The surface that this antibody Fv covered on EthD, an ethyl tert-butyl ether degradation protein from Alphaproteobacteria, was mostly helical. It had a hydrophobic centre, with glutamates along one edge and an arginine-bearing loop at another. All the structures and binding effects described here are computed predictions, plausible but unmeasured.

Target sequence: MIVRQAFFEGAIHSGREDAFKAYVANILMPMWLEFPGIREVRVLYAVERDEGAPAYPMVLWTQYDSREALAKALASPVRYESREATKGLLEMFDGHIHHHVFDLTLRG

Starting design: VH: QVQLVQSGAEVKKPGASVKVSCKASGYTSKISTSHWVRQAPGQGLEWMGYIINFPGITKYNEKFKGKATMTSDTSASTAYMELSSLRSDDTAVYYCARLDLLDKGVREYWGQGTTVTVSS VL: DIVMTQSPSTLSASVGDRVTITCKASQSVTERLAWYQQKPGKAPKLLISDASTLQSGVPSRFSGSGSGTEFTLTISSLQPDDFATYFCQQVYATPQTFGQGTKLEIK

Numbering is sequential along each chain rather than by an antibody scheme. At the start, heavy-chain Ile31, Thr33, Ile52 and Leu101 covered the patch formed by target Ala22, Tyr23 and Ile27. The light chain lay against target Ala25, Asn26, Leu33 and Glu34.

Heavy-chain p.Asp103Thr, in CDR-H3, ranked lower than the starting design, which remained the running best. The aspartate had rested against target Arg16 and formed a salt bridge with it. The variant could not be placed reliably, but a short, branched threonine may be a poor partner for that arginine.

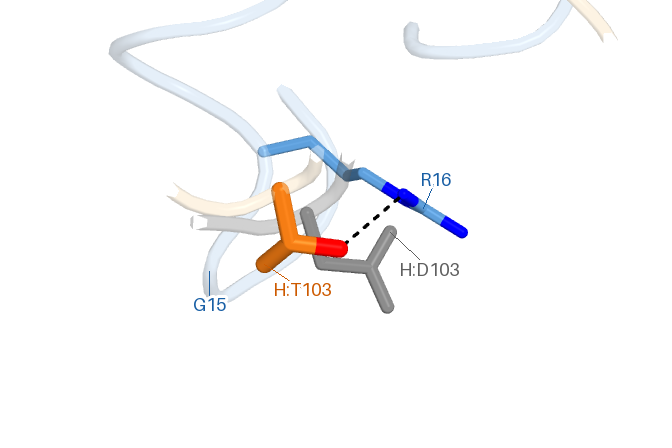
Heavy-chain p.Asp103Thr, with the old side chain in gray, the new one in orange, and target Gly15 and Arg16 in blue. Each close-up shows one of several predicted models, with close polar atoms joined by dashes; some don't hold up in repeat predictions, and the text doesn't count them.

Heavy-chain p.Pro55Leu, in CDR-H2, gave a large predicted gain and became the running best. Proline had only grazed target Glu84, whereas leucine packed against target Ala85, and heavy-chain Phe54 gained a contact with target Gly88. Small residues leave room on a helix face, which leucine probably filled; removing proline may also have let the loop settle.

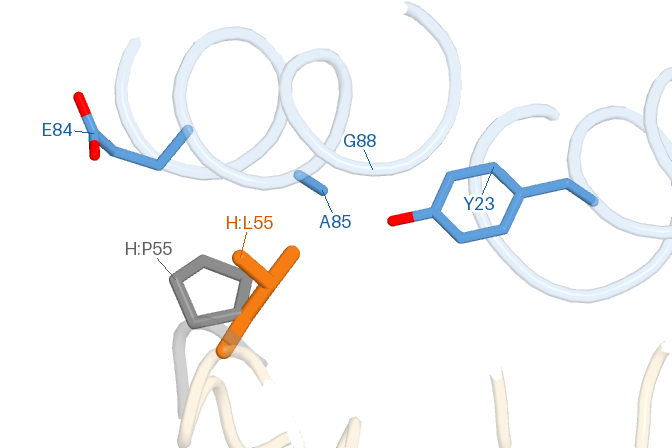
Heavy-chain p.Pro55Leu beside target Tyr23, Glu84, Ala85 and Gly88.

Light-chain p.Arg32Lys, in CDR-L1, ranked far lower and was dropped. Arginine had lain against target Ala25 and hydrogen-bonded to target Asn26, while lysine scarcely reached the alanine. Since the charge was preserved, the reach and hydrogen bonding of the guanidinium group seemed to be what mattered.

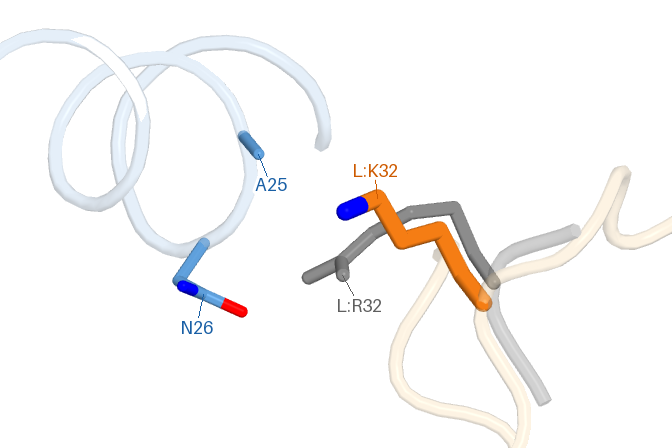
Light-chain p.Arg32Lys with target Ala25 and Asn26.

Heavy-chain p.Asp103Glu left the ranking about unchanged, so aspartate stayed. The longer side chain traded the salt bridge to target Arg16 for packing against it, suggesting that the ion pair itself was dispensable.

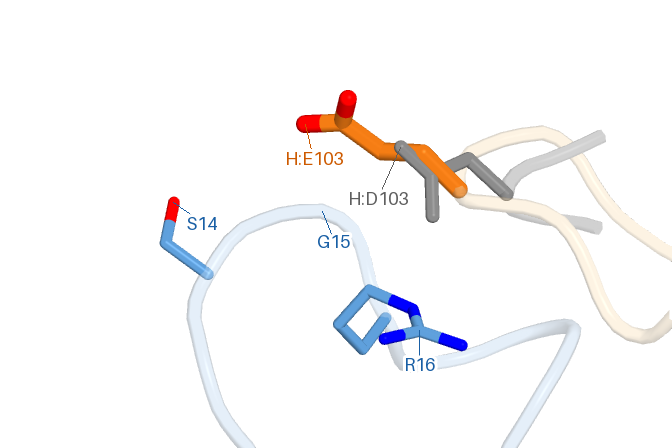
Heavy-chain p.Asp103Glu near target Ser14, Gly15 and Arg16.

Heavy-chain p.Ile52Pro, in CDR-H2, ranked about level with the running best and was not kept. Proline largely withdrew from target Ile27, but heavy-chain Phe54 took up that residue and left target Gly88. Heavy-chain Ile57 exchanged target Glu84 for Met31 and Glu81, and heavy-chain Lys30 lost its salt bridge to target Glu91. The repacking may have compensated for the smaller side chain.

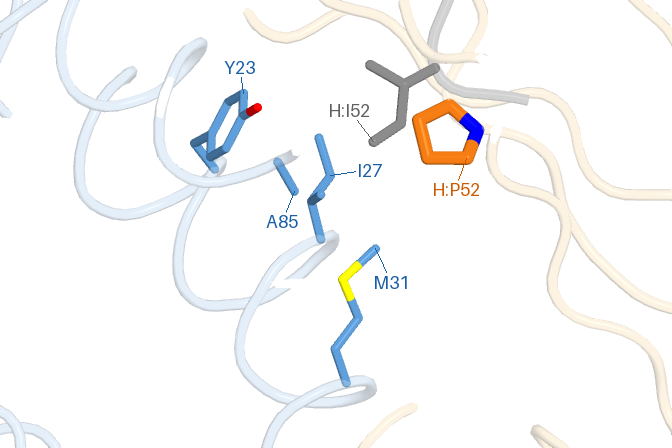
Heavy-chain p.Ile52Pro among target Tyr23, Ile27, Met31 and Ala85.

Heavy-chain p.Asp103Asn made no appreciable difference and was set aside. A hydrogen bond to target Arg16 replaced the salt bridge. Taken with threonine and glutamate, this implied that the position needed to engage the arginine but could do so without a charge.

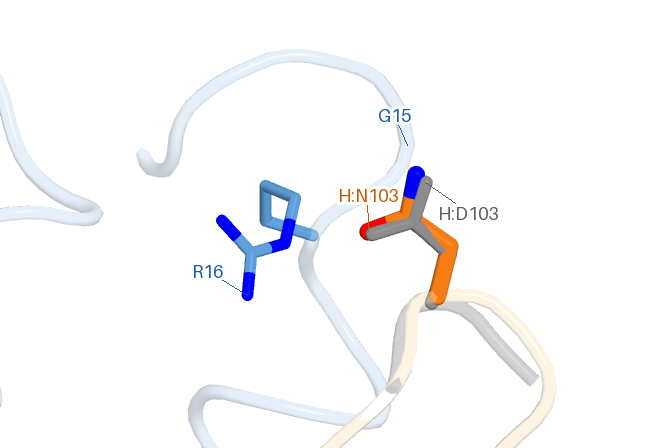
Heavy-chain p.Asp103Asn with target Gly15 and Arg16.

With heavy-chain p.Thr58His, in CDR-H2, the ranking held steady and threonine was retained. Both side chains merely brushed target Glu81, so there was probably little to win or lose.

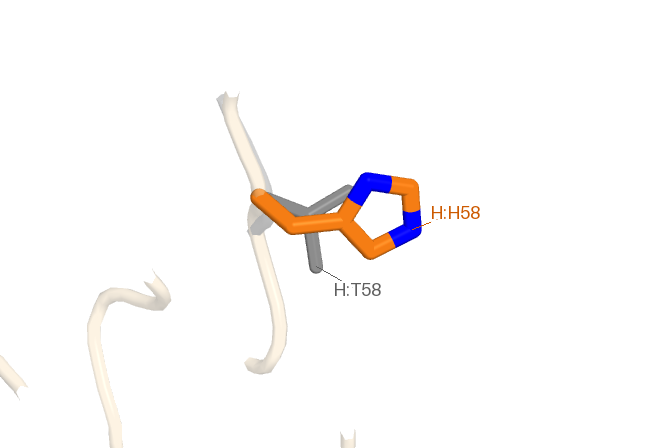
Heavy-chain p.Thr58His, with no target residue near enough to be drawn.

Light-chain p.Arg32Phe brought a large predicted loss and was discarded. No dependable binding geometry emerged, so its contacts were unknown. A phenyl ring cannot supply arginine's hydrogen bond to target Asn26, however, and flat bulk alone appeared no more sufficient than lysine's charge.

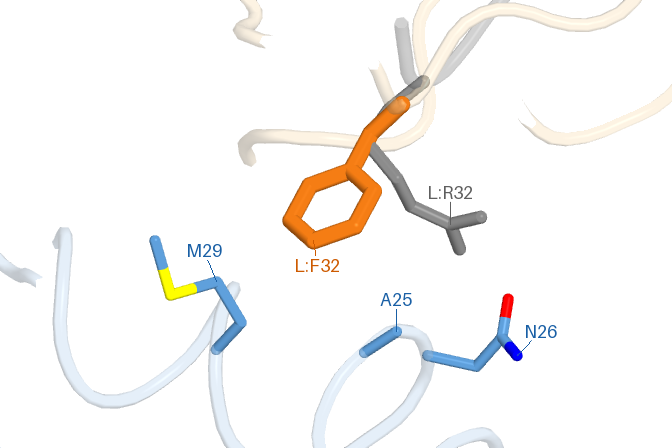
Light-chain p.Arg32Phe near target Ala25, Asn26 and Met29.

Heavy-chain p.Ile57Lys, in CDR-H2, ranked lower and was not carried forward. Isoleucine had packed against target Glu84 and Ala85; lysine lay on target Met31 and formed salt bridges with Glu34 and Glu81. The binder shifted, and although it gained some packing at the edges, heavy-chain Lys30, Ile31 and Thr33 lost their contacts with target Glu91, Met92 and Ile27, respectively. The new ion pairs apparently did not repay that disturbance of CDR-H1.

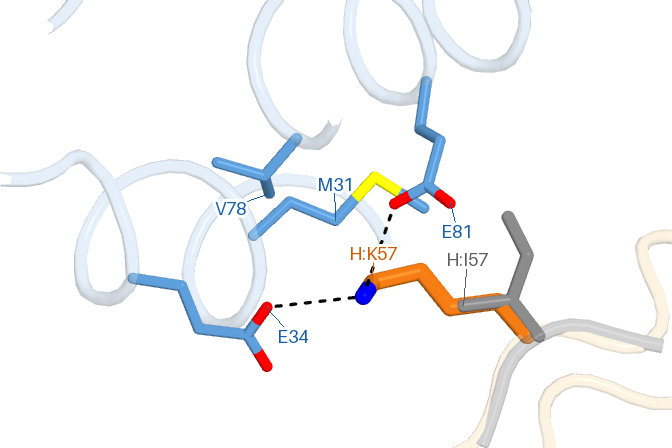
Heavy-chain p.Ile57Lys with target Met31, Glu34, Val78 and Glu81, the old binder superimposed on the new pose.

For heavy-chain p.Ile52Trp the predicted loss was large, and isoleucine stayed. The original side chain had sat against target Ile27, and the variant's placement was uncertain. Since proline had been tolerated, the indole was plausibly too big for the space.

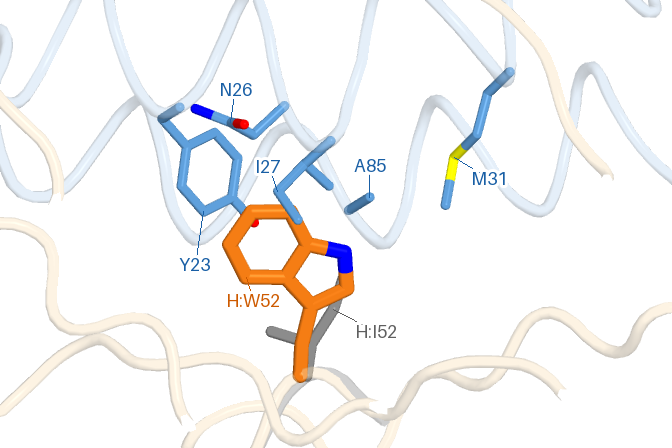
Heavy-chain p.Ile52Trp superimposed on the earlier design's pose, with target Tyr23, Asn26, Ile27, Met31 and Ala85.

Light-chain p.Tyr92Glu, in CDR-L3, ranked far below the running best and was rejected. Tyrosine had covered target Leu33, which glutamate hardly met, and light-chain Arg32 lost its hold on target Ala25 and Asn26. A carboxylate suits a leucine surface poorly, and the ring may also have helped position the arginine.

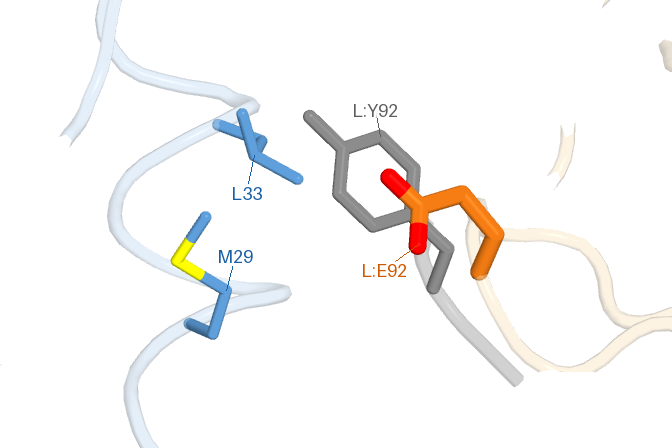
Light-chain p.Tyr92Glu beside target Met29 and Leu33.

Heavy-chain p.Gly105Tyr, in CDR-H3, was essentially neutral and was not adopted. Glycine had skimmed target Asp18, and tyrosine found no consistent partner, perhaps because it pointed away. New packing of heavy-chain Leu99 on target Asn26 and heavy-chain Asp103 on target Arg16 brought no evident benefit.

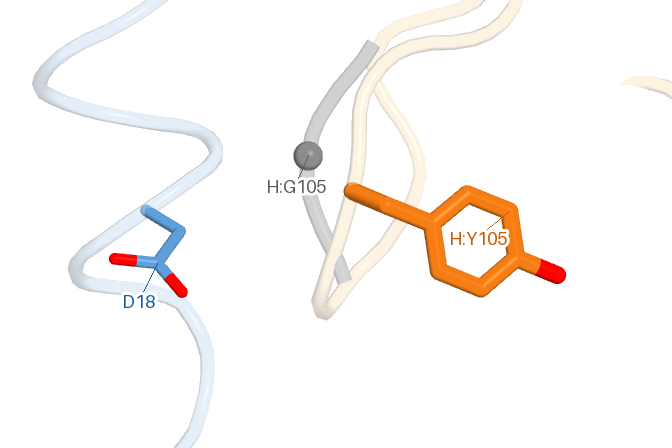
Heavy-chain p.Gly105Tyr with target Asp18.

Heavy-chain p.Thr33His, in CDR-H1, ranked about the same, leaving the running best in place. Histidine leaned on target Ile27 as threonine had, and either seemed adequate for that contact.

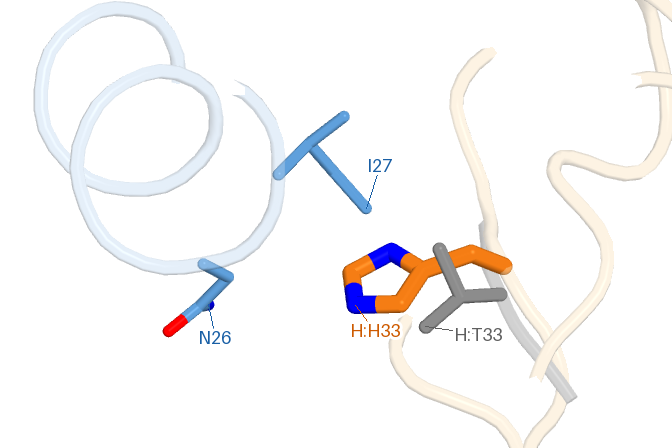
Heavy-chain p.Thr33His next to target Asn26 and Ile27.

Heavy-chain p.Leu101Ile, in CDR-H3, ranked higher and joined heavy-chain Leu55 in the running best. Isoleucine kept leucine's contacts with target Ala22 and Tyr23 and added Ala19 and Ile27, so branching nearer the backbone seemed to fit this helix face better. Heavy-chain Phe54, Ile57 and Leu99 also picked up target Ile27, Met31 and Asn26, respectively, while outlying contacts with target Gly88, Glu91 and Met92 lapsed.

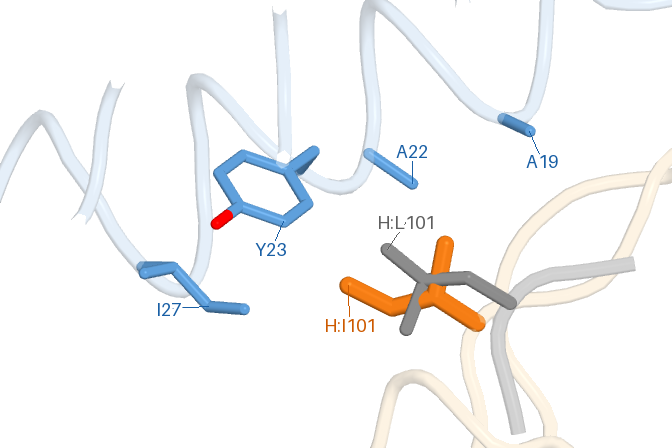
Heavy-chain p.Leu101Ile with target Ala19, Ala22, Tyr23 and Ile27.

Light-chain p.Tyr92Lys produced a predicted loss, so tyrosine remained. In the running best the ring spanned target Met29 and Leu33, whereas lysine made only glancing contact with target Leu33 and Glu34. Amid other rearrangements, light-chain Arg32 again lost its hydrogen bond to target Asn26, and heavy-chain Lys59 lost its salt bridge to target Glu34. With both charges disfavored, the position probably depended on hydrophobic packing.

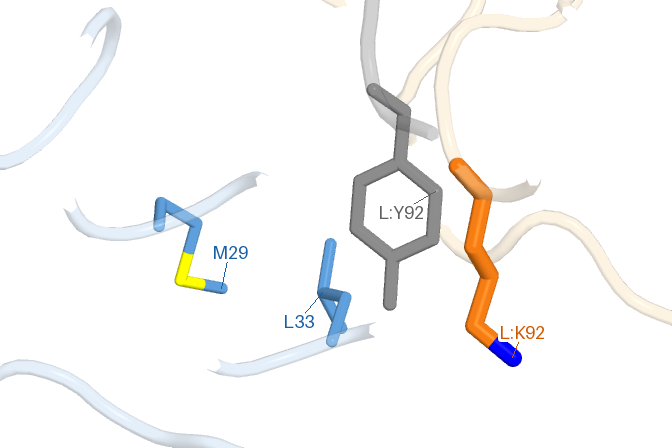
Light-chain p.Tyr92Lys beside target Met29 and Leu33.

Heavy-chain p.Ile101Glu ranked far lower and was dropped. Glutamate still lay on target Ala22 and Tyr23 and gained a backbone hydrogen bond with target Arg16, but it gave up target Ala19 and Ile27. Heavy-chain Phe54 also came away from target Tyr23 and Ile27. Putting a charge on the hydrophobic centre likely cost more than the contacts gained elsewhere returned.

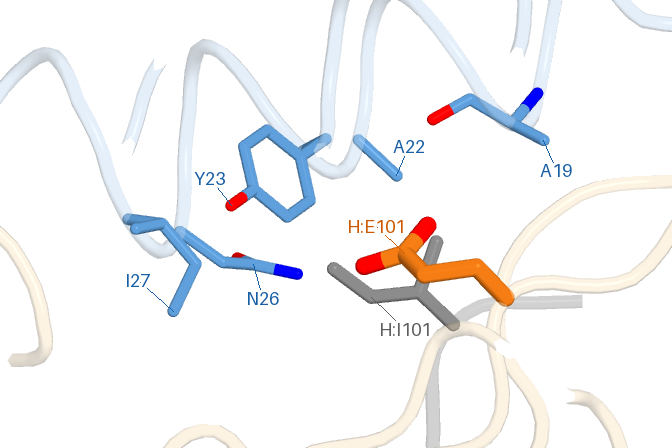
Heavy-chain p.Ile101Glu among target Ala19, Ala22, Tyr23, Asn26 and Ile27.

Heavy-chain p.Gly105Ile led to a large predicted loss, and glycine was kept. Its faint contact with target Asp18 gave way to no stable contact, and heavy-chain Phe54 lost target Ile27. These changes hardly explained so large an effect. Because tyrosine had been tolerated, strain from beta-branching in the loop was a likelier cause than size.

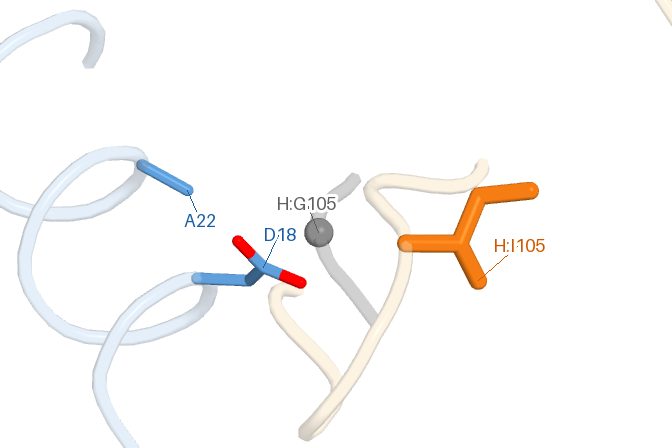
Heavy-chain p.Gly105Ile near target Asp18 and Ala22.

Light-chain p.Thr94Arg, in CDR-L3, yielded a predicted gain and became the running best. Threonine's hydrogen bond to target Glu34 became a salt bridge, plausibly a better match for this acidic edge. Light-chain Arg32 moved its hydrogen bond from target Asn26 to the backbone of target Ala25 and settled against target Met29. Heavy-chain Phe54 and Ile57 lost their packing on target Ile27 and Met31, respectively.

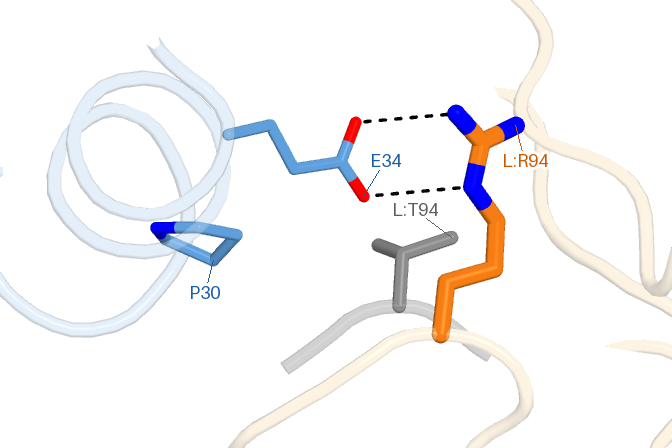
Light-chain p.Thr94Arg with target Pro30 and Glu34.

The best design overall combined heavy-chain p.Pro55Leu/p.Leu101Ile with light-chain p.Thr94Arg. It ranked far higher than the start, and its interface was predicted with confidence.

Final design: VH: QVQLVQSGAEVKKPGASVKVSCKASGYTSKISTSHWVRQAPGQGLEWMGYIINFLGITKYNEKFKGKATMTSDTSASTAYMELSSLRSDDTAVYYCARLDILDKGVREYWGQGTTVTVSS VL: DIVMTQSPSTLSASVGDRVTITCKASQSVTERLAWYQQKPGKAPKLLISDASTLQSGVPSRFSGSGSGTEFTLTISSLQPDDFATYFCQQVYARPQTFGQGTKLEIK

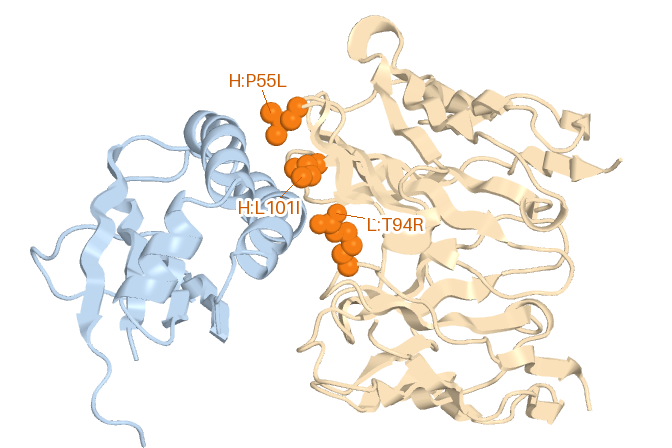
The whole final complex, with the target in pale blue, the binder in pale orange, and heavy-chain p.Pro55Leu/p.Leu101Ile and light-chain p.Thr94Arg as orange spheres.

On this target, the predictions favored medium-sized aliphatic side chains over the helices: heavy-chain Ile101 on target Ala19, Ala22, Tyr23 and Ile27, heavy-chain Leu55 on target Ala85, and a compact residue at heavy-chain position 52 beside target Ile27. They also favored light-chain Arg32 for hydrogen bonding around target Ala25 and Asn26, and the ring of light-chain Tyr92 over target Leu33. At the rim, they preferred light-chain Arg94 opposite target Glu34, and aspartate, glutamate or asparagine at heavy-chain position 103 opposite target Arg16.

They disfavored charged replacements for heavy-chain Ile57, heavy-chain Ile101 and light-chain Tyr92, lysine or phenylalanine for light-chain Arg32, tryptophan at heavy-chain position 52, and the beta-branched residues tried at heavy-chain positions 103 and 105. Added charge brought a predicted gain where it built on an existing polar contact, and a predicted loss wherever it replaced hydrophobic packing.